# Fitting a nanobody to the helices of ribosomal protein S20

A largely polar, helical surface is a demanding place to bind: any polar group that a binder buries gives up water and needs a new partner. The target here is 30S ribosomal protein S20 from Mycoplasmoides, and the site mixes small hydroxyls, amides and charges with a few hydrophobic side chains.

Target sequence: MANIKSNAKSAERARAARTVHKAEKSYLRNRIKEAKATGNSDKVNLAFKALDSKASKGLIKKSTANRLKSRLAKHVNKMNSPQNNNQ

Starting nanobody: QVQLVESGGGLVQPGGSLRLSCAASGFTFSSAWMNWYRQVPGQGLEWVTSITDGGGAAYADSVKGRFTVSRDNPKSTVSLQMNSLKPEDTGVYYCMANNGGNKGSRHWGQGTQVTVSS

A model of the two together, with the target as the first chain:
């Protein structure tokens, strides 16, 4: 009698895909957090690249990616140039 | 001696286009973030866009889709292509360089006037 083994295999693949998707979102959040905390240009470039890539793939909306990039850029600019006044 | 010299401003009708340029010297341009800010009369400075040393760009919501920032590292220039201009885009546009983590790394140009009016 046909069992649900093929359904279980499909369910395992779906669960694995969701786990990878979660890992990708966690990776993105960590890159943003580290860039924000350090102001390091390499970290910010990595975060920007990740934001654009994930938006292109549909993991996040383009509007969300743009807002996150905007906030990060403004934060880092303030952080890395405190000498004139605190803007 | 860090210098940033903006050019390309002018008077344009609504819906028109302008291309601003910022010529930079006196620092390692390829390692710097380049930024455009604008001063609207009676308001403080408003961030418009940034382009990182790696070429990644971010835009204010008010200009996204209409403005495009680019850089030419061999020529030490950053450009701002402004399309579909609106009266609310009127202001003095400043180029700013930020070397990241370096004391005294934030440098400003003199500004170039952009006026969008019938």
């Amino acid at each position: 009698m046909a069992n649900i083994k093929s359904n279980a295999k499909s369910a395992e693949r779906a669960r694995a895909a969701r786990t990878v998707h979660k890992a990708e979102k966690s990776y993105l959040r960590n890159r943003i957090k580290e860039a924000k905390a350090t102001g390091n240009s390499d970290k910010v470039n990595l975060a920007f690249k990740a934001l654009d890539s994930k938006a292109s793939k549909g993991l996040i909306k383009k509007s969300t990616a743009n807002r996150l990039k905007s906030r990060l850029a403004k934060h880092v600019n303030k952080m890395n140039s405190p000498q004139n006044n605190n803007q | 001696q860090v210098q940033l010299v903006e050019s390309g401003g002018g008077l344009v009708q609504p819906g028109g286009s302008l291309r601003l340029s910022c010529a930079a010297s006196g620092f390692t341009f390829s390692s710097a973030w380049m930024n455009w800010y604008r001063q609207v009369p009676g308001q403080g400075l408003e961030w418009v866009t940034s382009i990182t040393d790696g070429g990644g760009a971010a835009y204010a919501d008010s200009v996204k889709g209409r403005f495009t920032v680019s850089r030419d590292n061999p020529k030490s220039t950053v450009s701002l292509q402004m399309n579909s201009l609106k009266p609310e885009d009127t202001g003095v546009y400043y180029c700013m360089a930020n070397n990241g983590g370096n004391k005294g790394s934030r440098h400003w140009g003199q500004g170039t006037q952009v006026t969008v009016s019938s």

Residues are numbered sequentially along each chain, without an antibody numbering scheme. All structures and changes in binding come from computation, not experiment. Each round mutates the working design, the best nanobody so far, and is judged against it.

## The edges of CDR1 and CDR2

Round 1 pairs Asn35Tyr with Gly56Val and is predicted to impair binding severely. The binder's Asn35 hydrogen-bonds to target Asn77, while Gly56 grazes target Phe48. The variant has no reliable pose, so either the lost amide or the added bulk could be responsible.

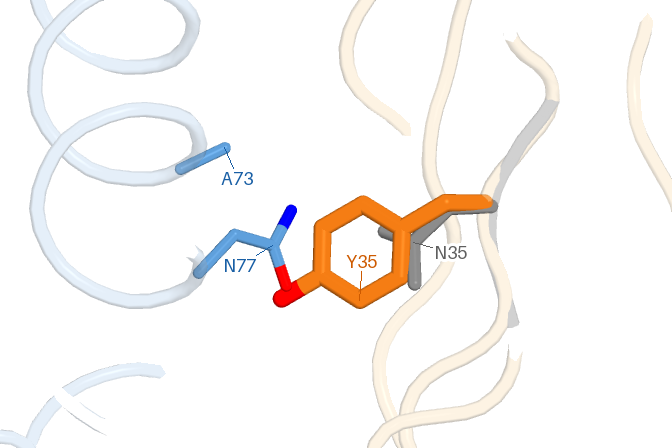
Asn35Tyr on the earlier pose near Ala73 and Asn77, with the old side chain gray, the new one orange and target residues blue. The close-ups each come from a single predicted structure, whose polar contacts are dashed; the description keeps to bonds found in a majority of the models.

Round 2, Thr52Tyr, is predicted to be harmful. Threonine in this CDR2 position both hydrogen-bonds to target Asn45 and rests against Phe48. A long aromatic side chain probably cannot do both, although the resulting pose is uncertain.

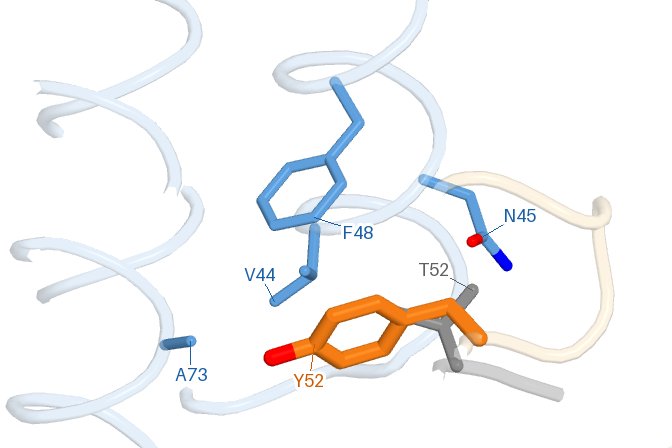
Thr52Tyr beside target Val44, Asn45, Phe48 and Ala73.

## CDR3 and the target's C-terminal end

With Gly104Arg in round 3, predicted affinity falls. This CDR3 glycine has no lasting contact with the target and the variant cannot be placed reliably, so contacts offer no explanation.

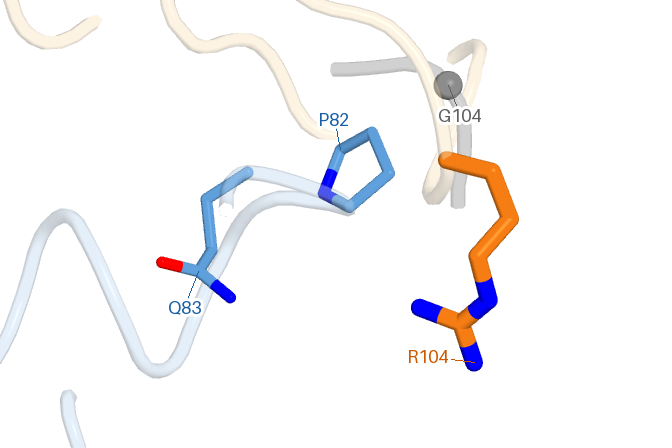
Gly104Arg near target Pro82 and Gln83.

Round 4 combines Gly104Ser and Arg106Tyr, and is predicted to diminish binding sharply. Gly104 has no contact to lose, but Arg106 lies against target Ser81, and a rigid ring may suit that polar loop poorly. Without a dependable pose, neither mutation can be singled out.

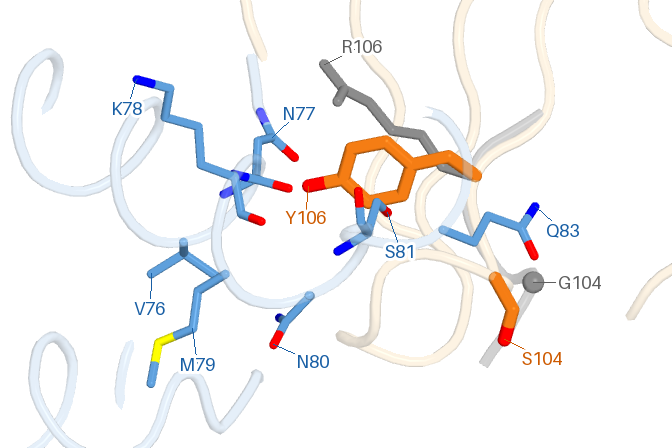
Arg106Tyr and Gly104Ser on the earlier pose, near target Asn77, Asn80 and Ser81.

## Along the target's helical face

Round 5 brings Gly56Asp and Tyr59Lys, predicted to be very damaging. Gly56 brushes target Phe48, and the backbone of Tyr59 hydrogen-bonds to target Ser70. The new charges could face like charges, the aspartate near target Asp52 and the lysine near a basic helix, but the pose is too doubtful to confirm this.

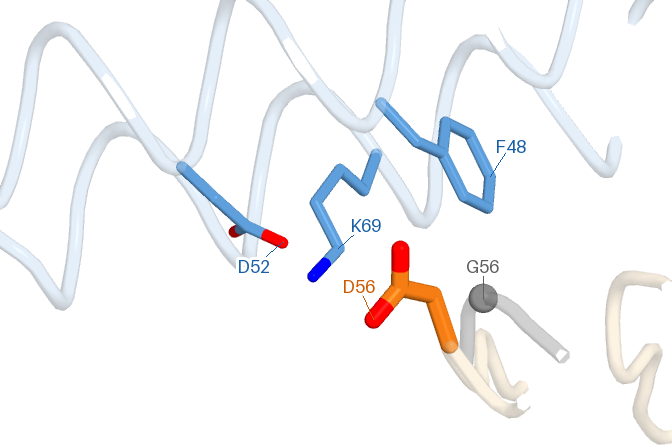
Gly56Asp near target Phe48, Asp52 and Lys69.

In round 6, Ala58Asn with Arg106Leu, predicted affinity falls steeply. The methyl of Ala58 nestles against target Phe48 and Lys69, where a larger, polar amide may fit badly. Leucine also replaces the arginine touching target Ser81, and no trustworthy pose emerges to separate the effects.

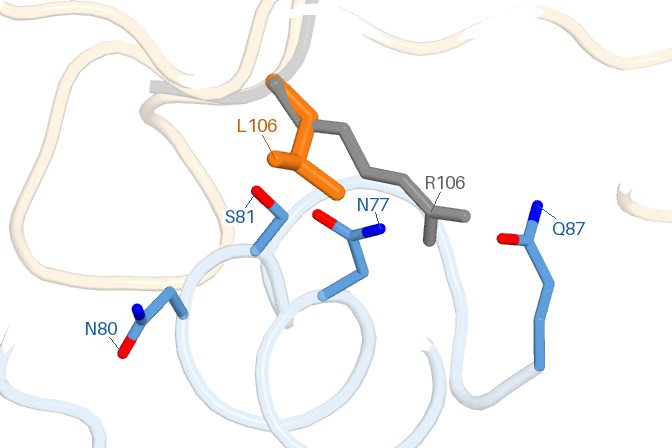
Arg106Leu on the earlier pose, near target Asn77, Asn80 and Ser81.

Round 7, Thr52Ile plus Gly100Glu, is predicted to impair binding. Isoleucine keeps threonine's branching but lacks a hydroxyl for target Asn45, while glutamate adds charge where glycine skims target Asn80. The pose is unresolved, though both replacements of Thr52 are consistent with a need for a small hydrogen-bonding group.

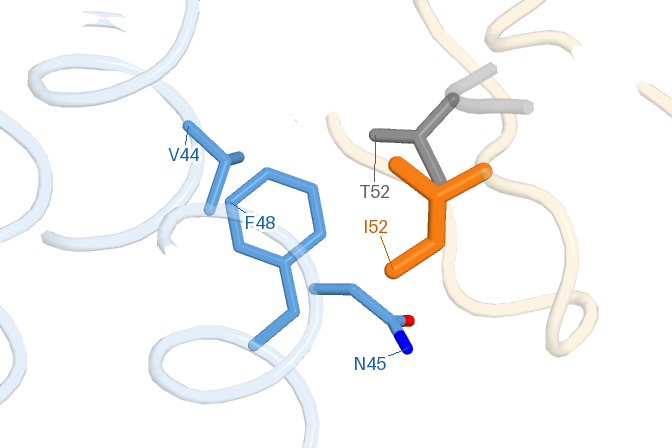
Thr52Ile beside target Val44, Asn45 and Phe48.

Round 8 makes Asn98Tyr, which is predicted to be harmful. Like Asn35, this CDR3 asparagine hydrogen-bonds to target Asn77. Its compact amide may be hard to replace with a ring, though the variant's placement is unreliable. The starting nanobody remains the working design.

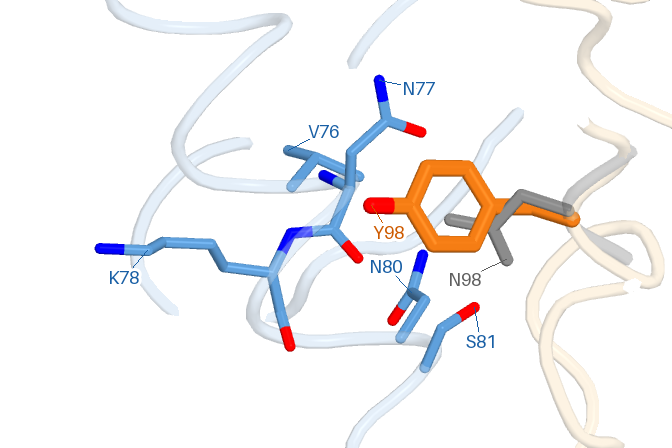
Asn98Tyr on the earlier pose, near target Val76, Asn77 and Asn80.

## Around target Ser41 and Asn77

Round 9 joins Asp53Ser with Gly104Leu and is predicted to boost binding. Asp53 hydrogen-bonds to target Asn45 but sits close to the like charge of target Asp42. Serine removes that charge and only lightly touches target Ser41 and Asn45, while Leu104 grazes target Asn84.

Nearby, the backbones of binder Ser31 and Gly54 gain hydrogen bonds to Ser41 and Asn45 respectively, and Thr52 settles against Asn45. Binder Lys64 loses contact with target Asn66. Relief of repulsion is a plausible cause of the gain, though neither mutation is tested alone. Both enter the working design.

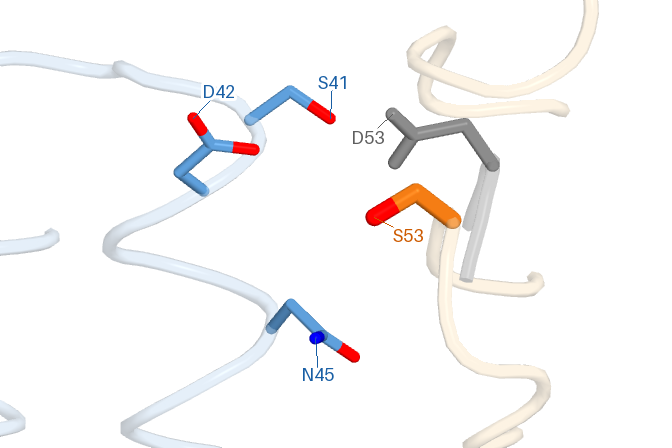
Asp53Ser beside target Ser41, Asp42 and Asn45.

Round 10, Ser50Phe with Lys103His, is predicted to be highly damaging. In the working design, Ser50 makes slight contact with target Ala73 and Asn77, as Lys103 does with Asn80. Phenylalanine may crowd the helix, but this paired variant yields no credible pose to check.

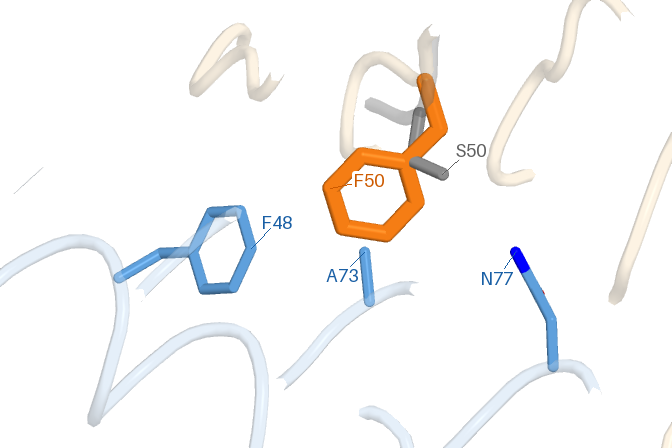
Ser50Phe near target Phe48, Ala73 and Asn77.

Round 11 introduces Ala57Arg and Gly100Asn, and predicted affinity falls. Arg57 keeps alanine's backbone hydrogen bond to target Lys69. Where Gly100 only skims the target, asparagine hydrogen-bonds to Asn40 and the backbone of Ser41, and leans against Ser41. These added contacts do not explain the loss; a positive charge near Lys69 or reduced loop flexibility might.

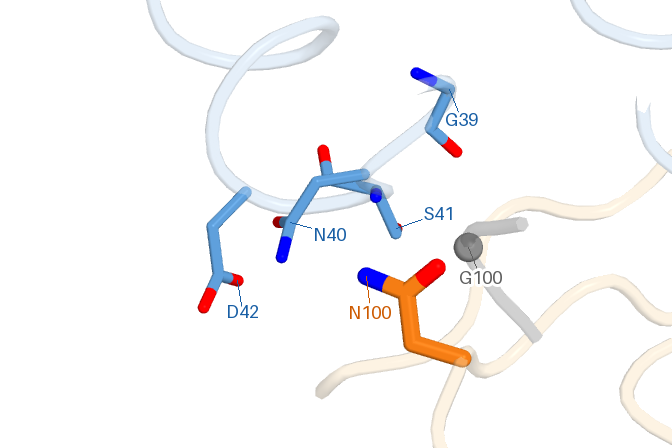
Gly100Asn beside target Gly39, Asn40, Ser41 and Asp42.

Ser50Gly and Asn102Val, in round 12, are predicted to diminish binding. Glycine gives up serine's light contact with target Ala73 and Asn77. Valine brushes target Asn80, which Asn102 does not steadily reach, and binder Thr52 gains contact with target Val44. Together with round 10, this suggests that serine is about the right size, though both tests include another mutation.

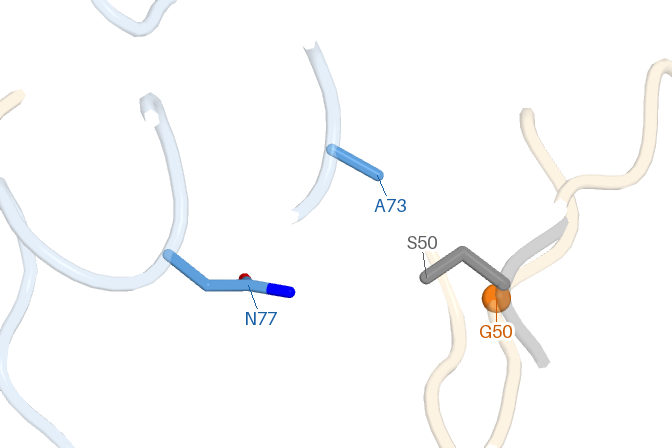
Ser50Gly near target Ala73 and Asn77.

Round 13 applies Asn98Tyr to the current working design, where it is predicted to impair binding. Tyrosine trades the hydrogen bond to target Asn77 for contact with Asn80. Binder Tyr37 now touches Asn77, and Trp33 and the Gly100 backbone engage target Ser41, but binder Ser31 loses its bond there. Losses in both backgrounds suggest that the amide is worth more than the extra packing.

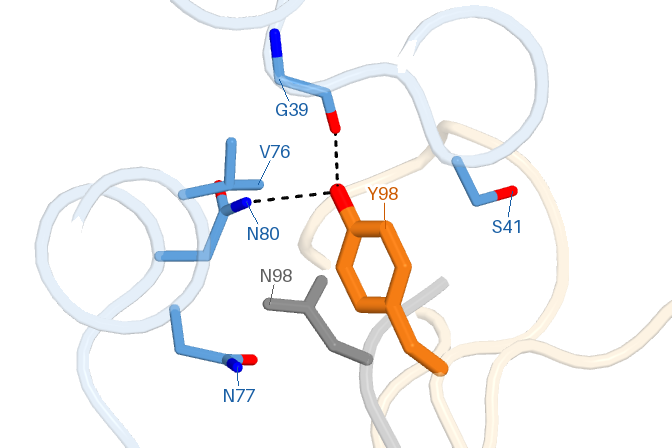
Asn98Tyr near target Ser41, Val76, Asn77 and Asn80.

## CDR1 and its neighboring loops

Round 14, Ala32Ile with Arg106Val, is predicted to be tolerated, with essentially no change. Isoleucine loses alanine's faint contact with target Ser41. Valine gives up arginine's hydrogen bond to the target Asn77 backbone, but keeps contact with Asn80 and adds Ser81. The binder's Tyr59 backbone gains a bond to target Asn66. Arginine thus seems replaceable here, so the losses in rounds 4 and 6 need not stem from its removal. The working design is unchanged.

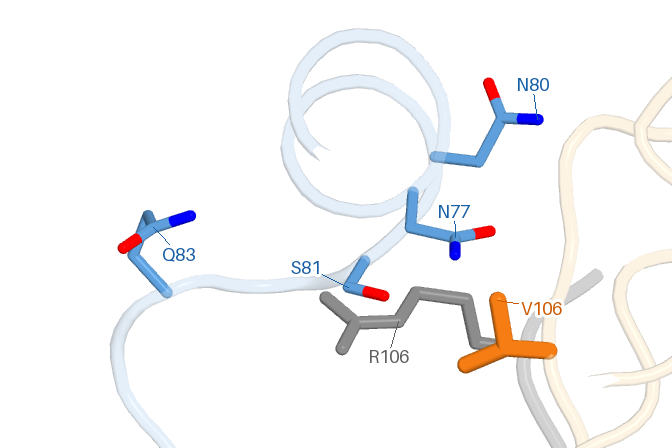
Arg106Val near target Asn77, Asn80 and Ser81.

Round 15 pairs Ala32Tyr with Gly56Ser and is predicted to be advantageous. Tyrosine, like alanine, only grazes target Ser41. Serine turns glycine's glancing contact with target Phe48 into packing and hydrogen-bonds to Asp52 and Lys69. The backbones of binder Trp33 and Asn99 also gain bonds to Ser41.

A small, neutral hydroxyl can donate to an acid and accept from a lysine, which the valine and aspartate tried earlier cannot both do. That makes Ser56 a likely contributor, although Tyr32 may help reposition the loops. Both are carried forward.

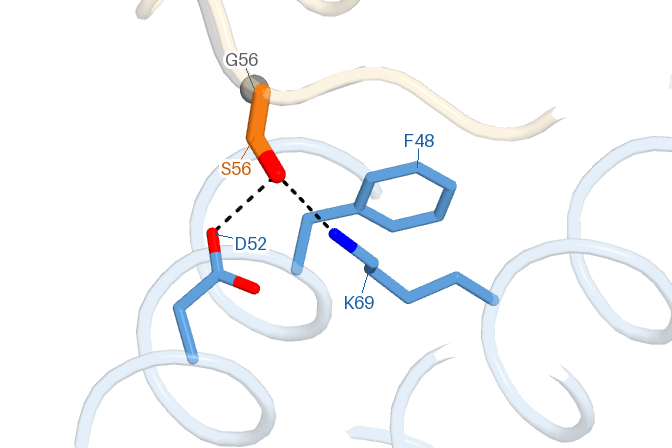
Gly56Ser beside target Phe48, Asp52 and Lys69.

With Trp33Leu in round 16, predicted affinity rises. Tryptophan covers target Val44, Ala73, Val76 and Asn77, and its backbone bonds to Ser41. Leucine drops that bond and only lightly touches Ser41, Val44, Val76 and Asn77. Meanwhile, binder Tyr37 gains a hydrogen bond to Asn77, and the Asn99 backbone bonds further to Ser41. The smaller side chain may let these polar groups approach more closely, and it is kept.

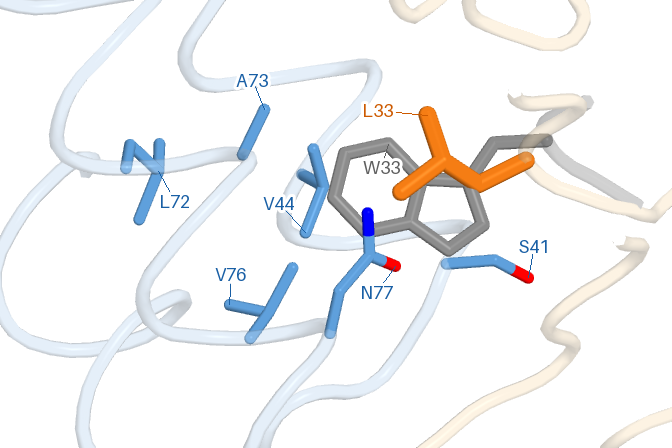
Trp33Leu among target Ser41, Val44, Ala73, Val76 and Asn77.

## What the target wants from a binder

The best design carries Ala32Tyr, Trp33Leu, Asp53Ser, Gly56Ser and Gly104Leu. Its interface is modelled with confidence, and it is predicted to bind far better than the starting nanobody.

Final nanobody: QVQLVESGGGLVQPGGSLRLSCAASGFTFSSYLMNWYRQVPGQGLEWVTSITSGGSAAYADSVKGRFTVSRDNPKSTVSLQMNSLKPEDTGVYYCMANNGGNKLSRHWGQGTQVTVSS

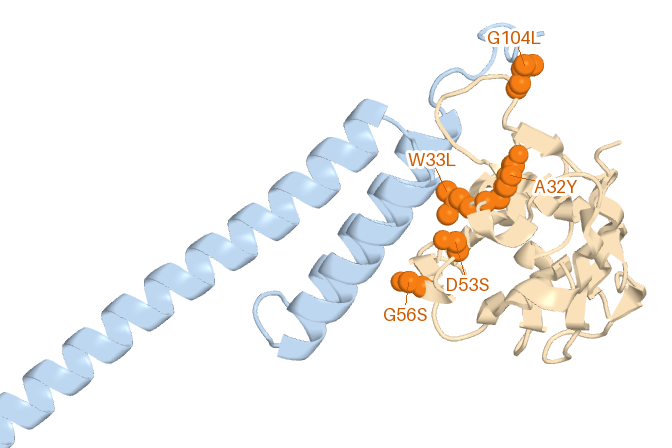
The final complex, with the target pale blue, the binder pale orange and mutated side chains as orange spheres.

The predictions favor compact side chains with well-placed hydrogen bonds. Target Asn77 takes polar partners from binder Asn35, Tyr37 and Asn98, while target Ser41 is held by Asn99 and the Ser31 backbone. Binder Thr52 serves both target Asn45 and Phe48, and Ser56 bridges target Asp52 and Lys69.

Packing comes from binder Ala58 against target Phe48 and Lys69, and from framework Trp47 against target Ser70, Ala73 and Lys74. At binder position 33, the predictions prefer leucine to tryptophan despite its lighter contact.

They disfavor tyrosine at binder positions 52 and 98. Less certainly, because the mutations come in pairs, they argue against bulk at 35, 50 and 58, and against acids at 53 and 56, which lie near the target's own aspartates.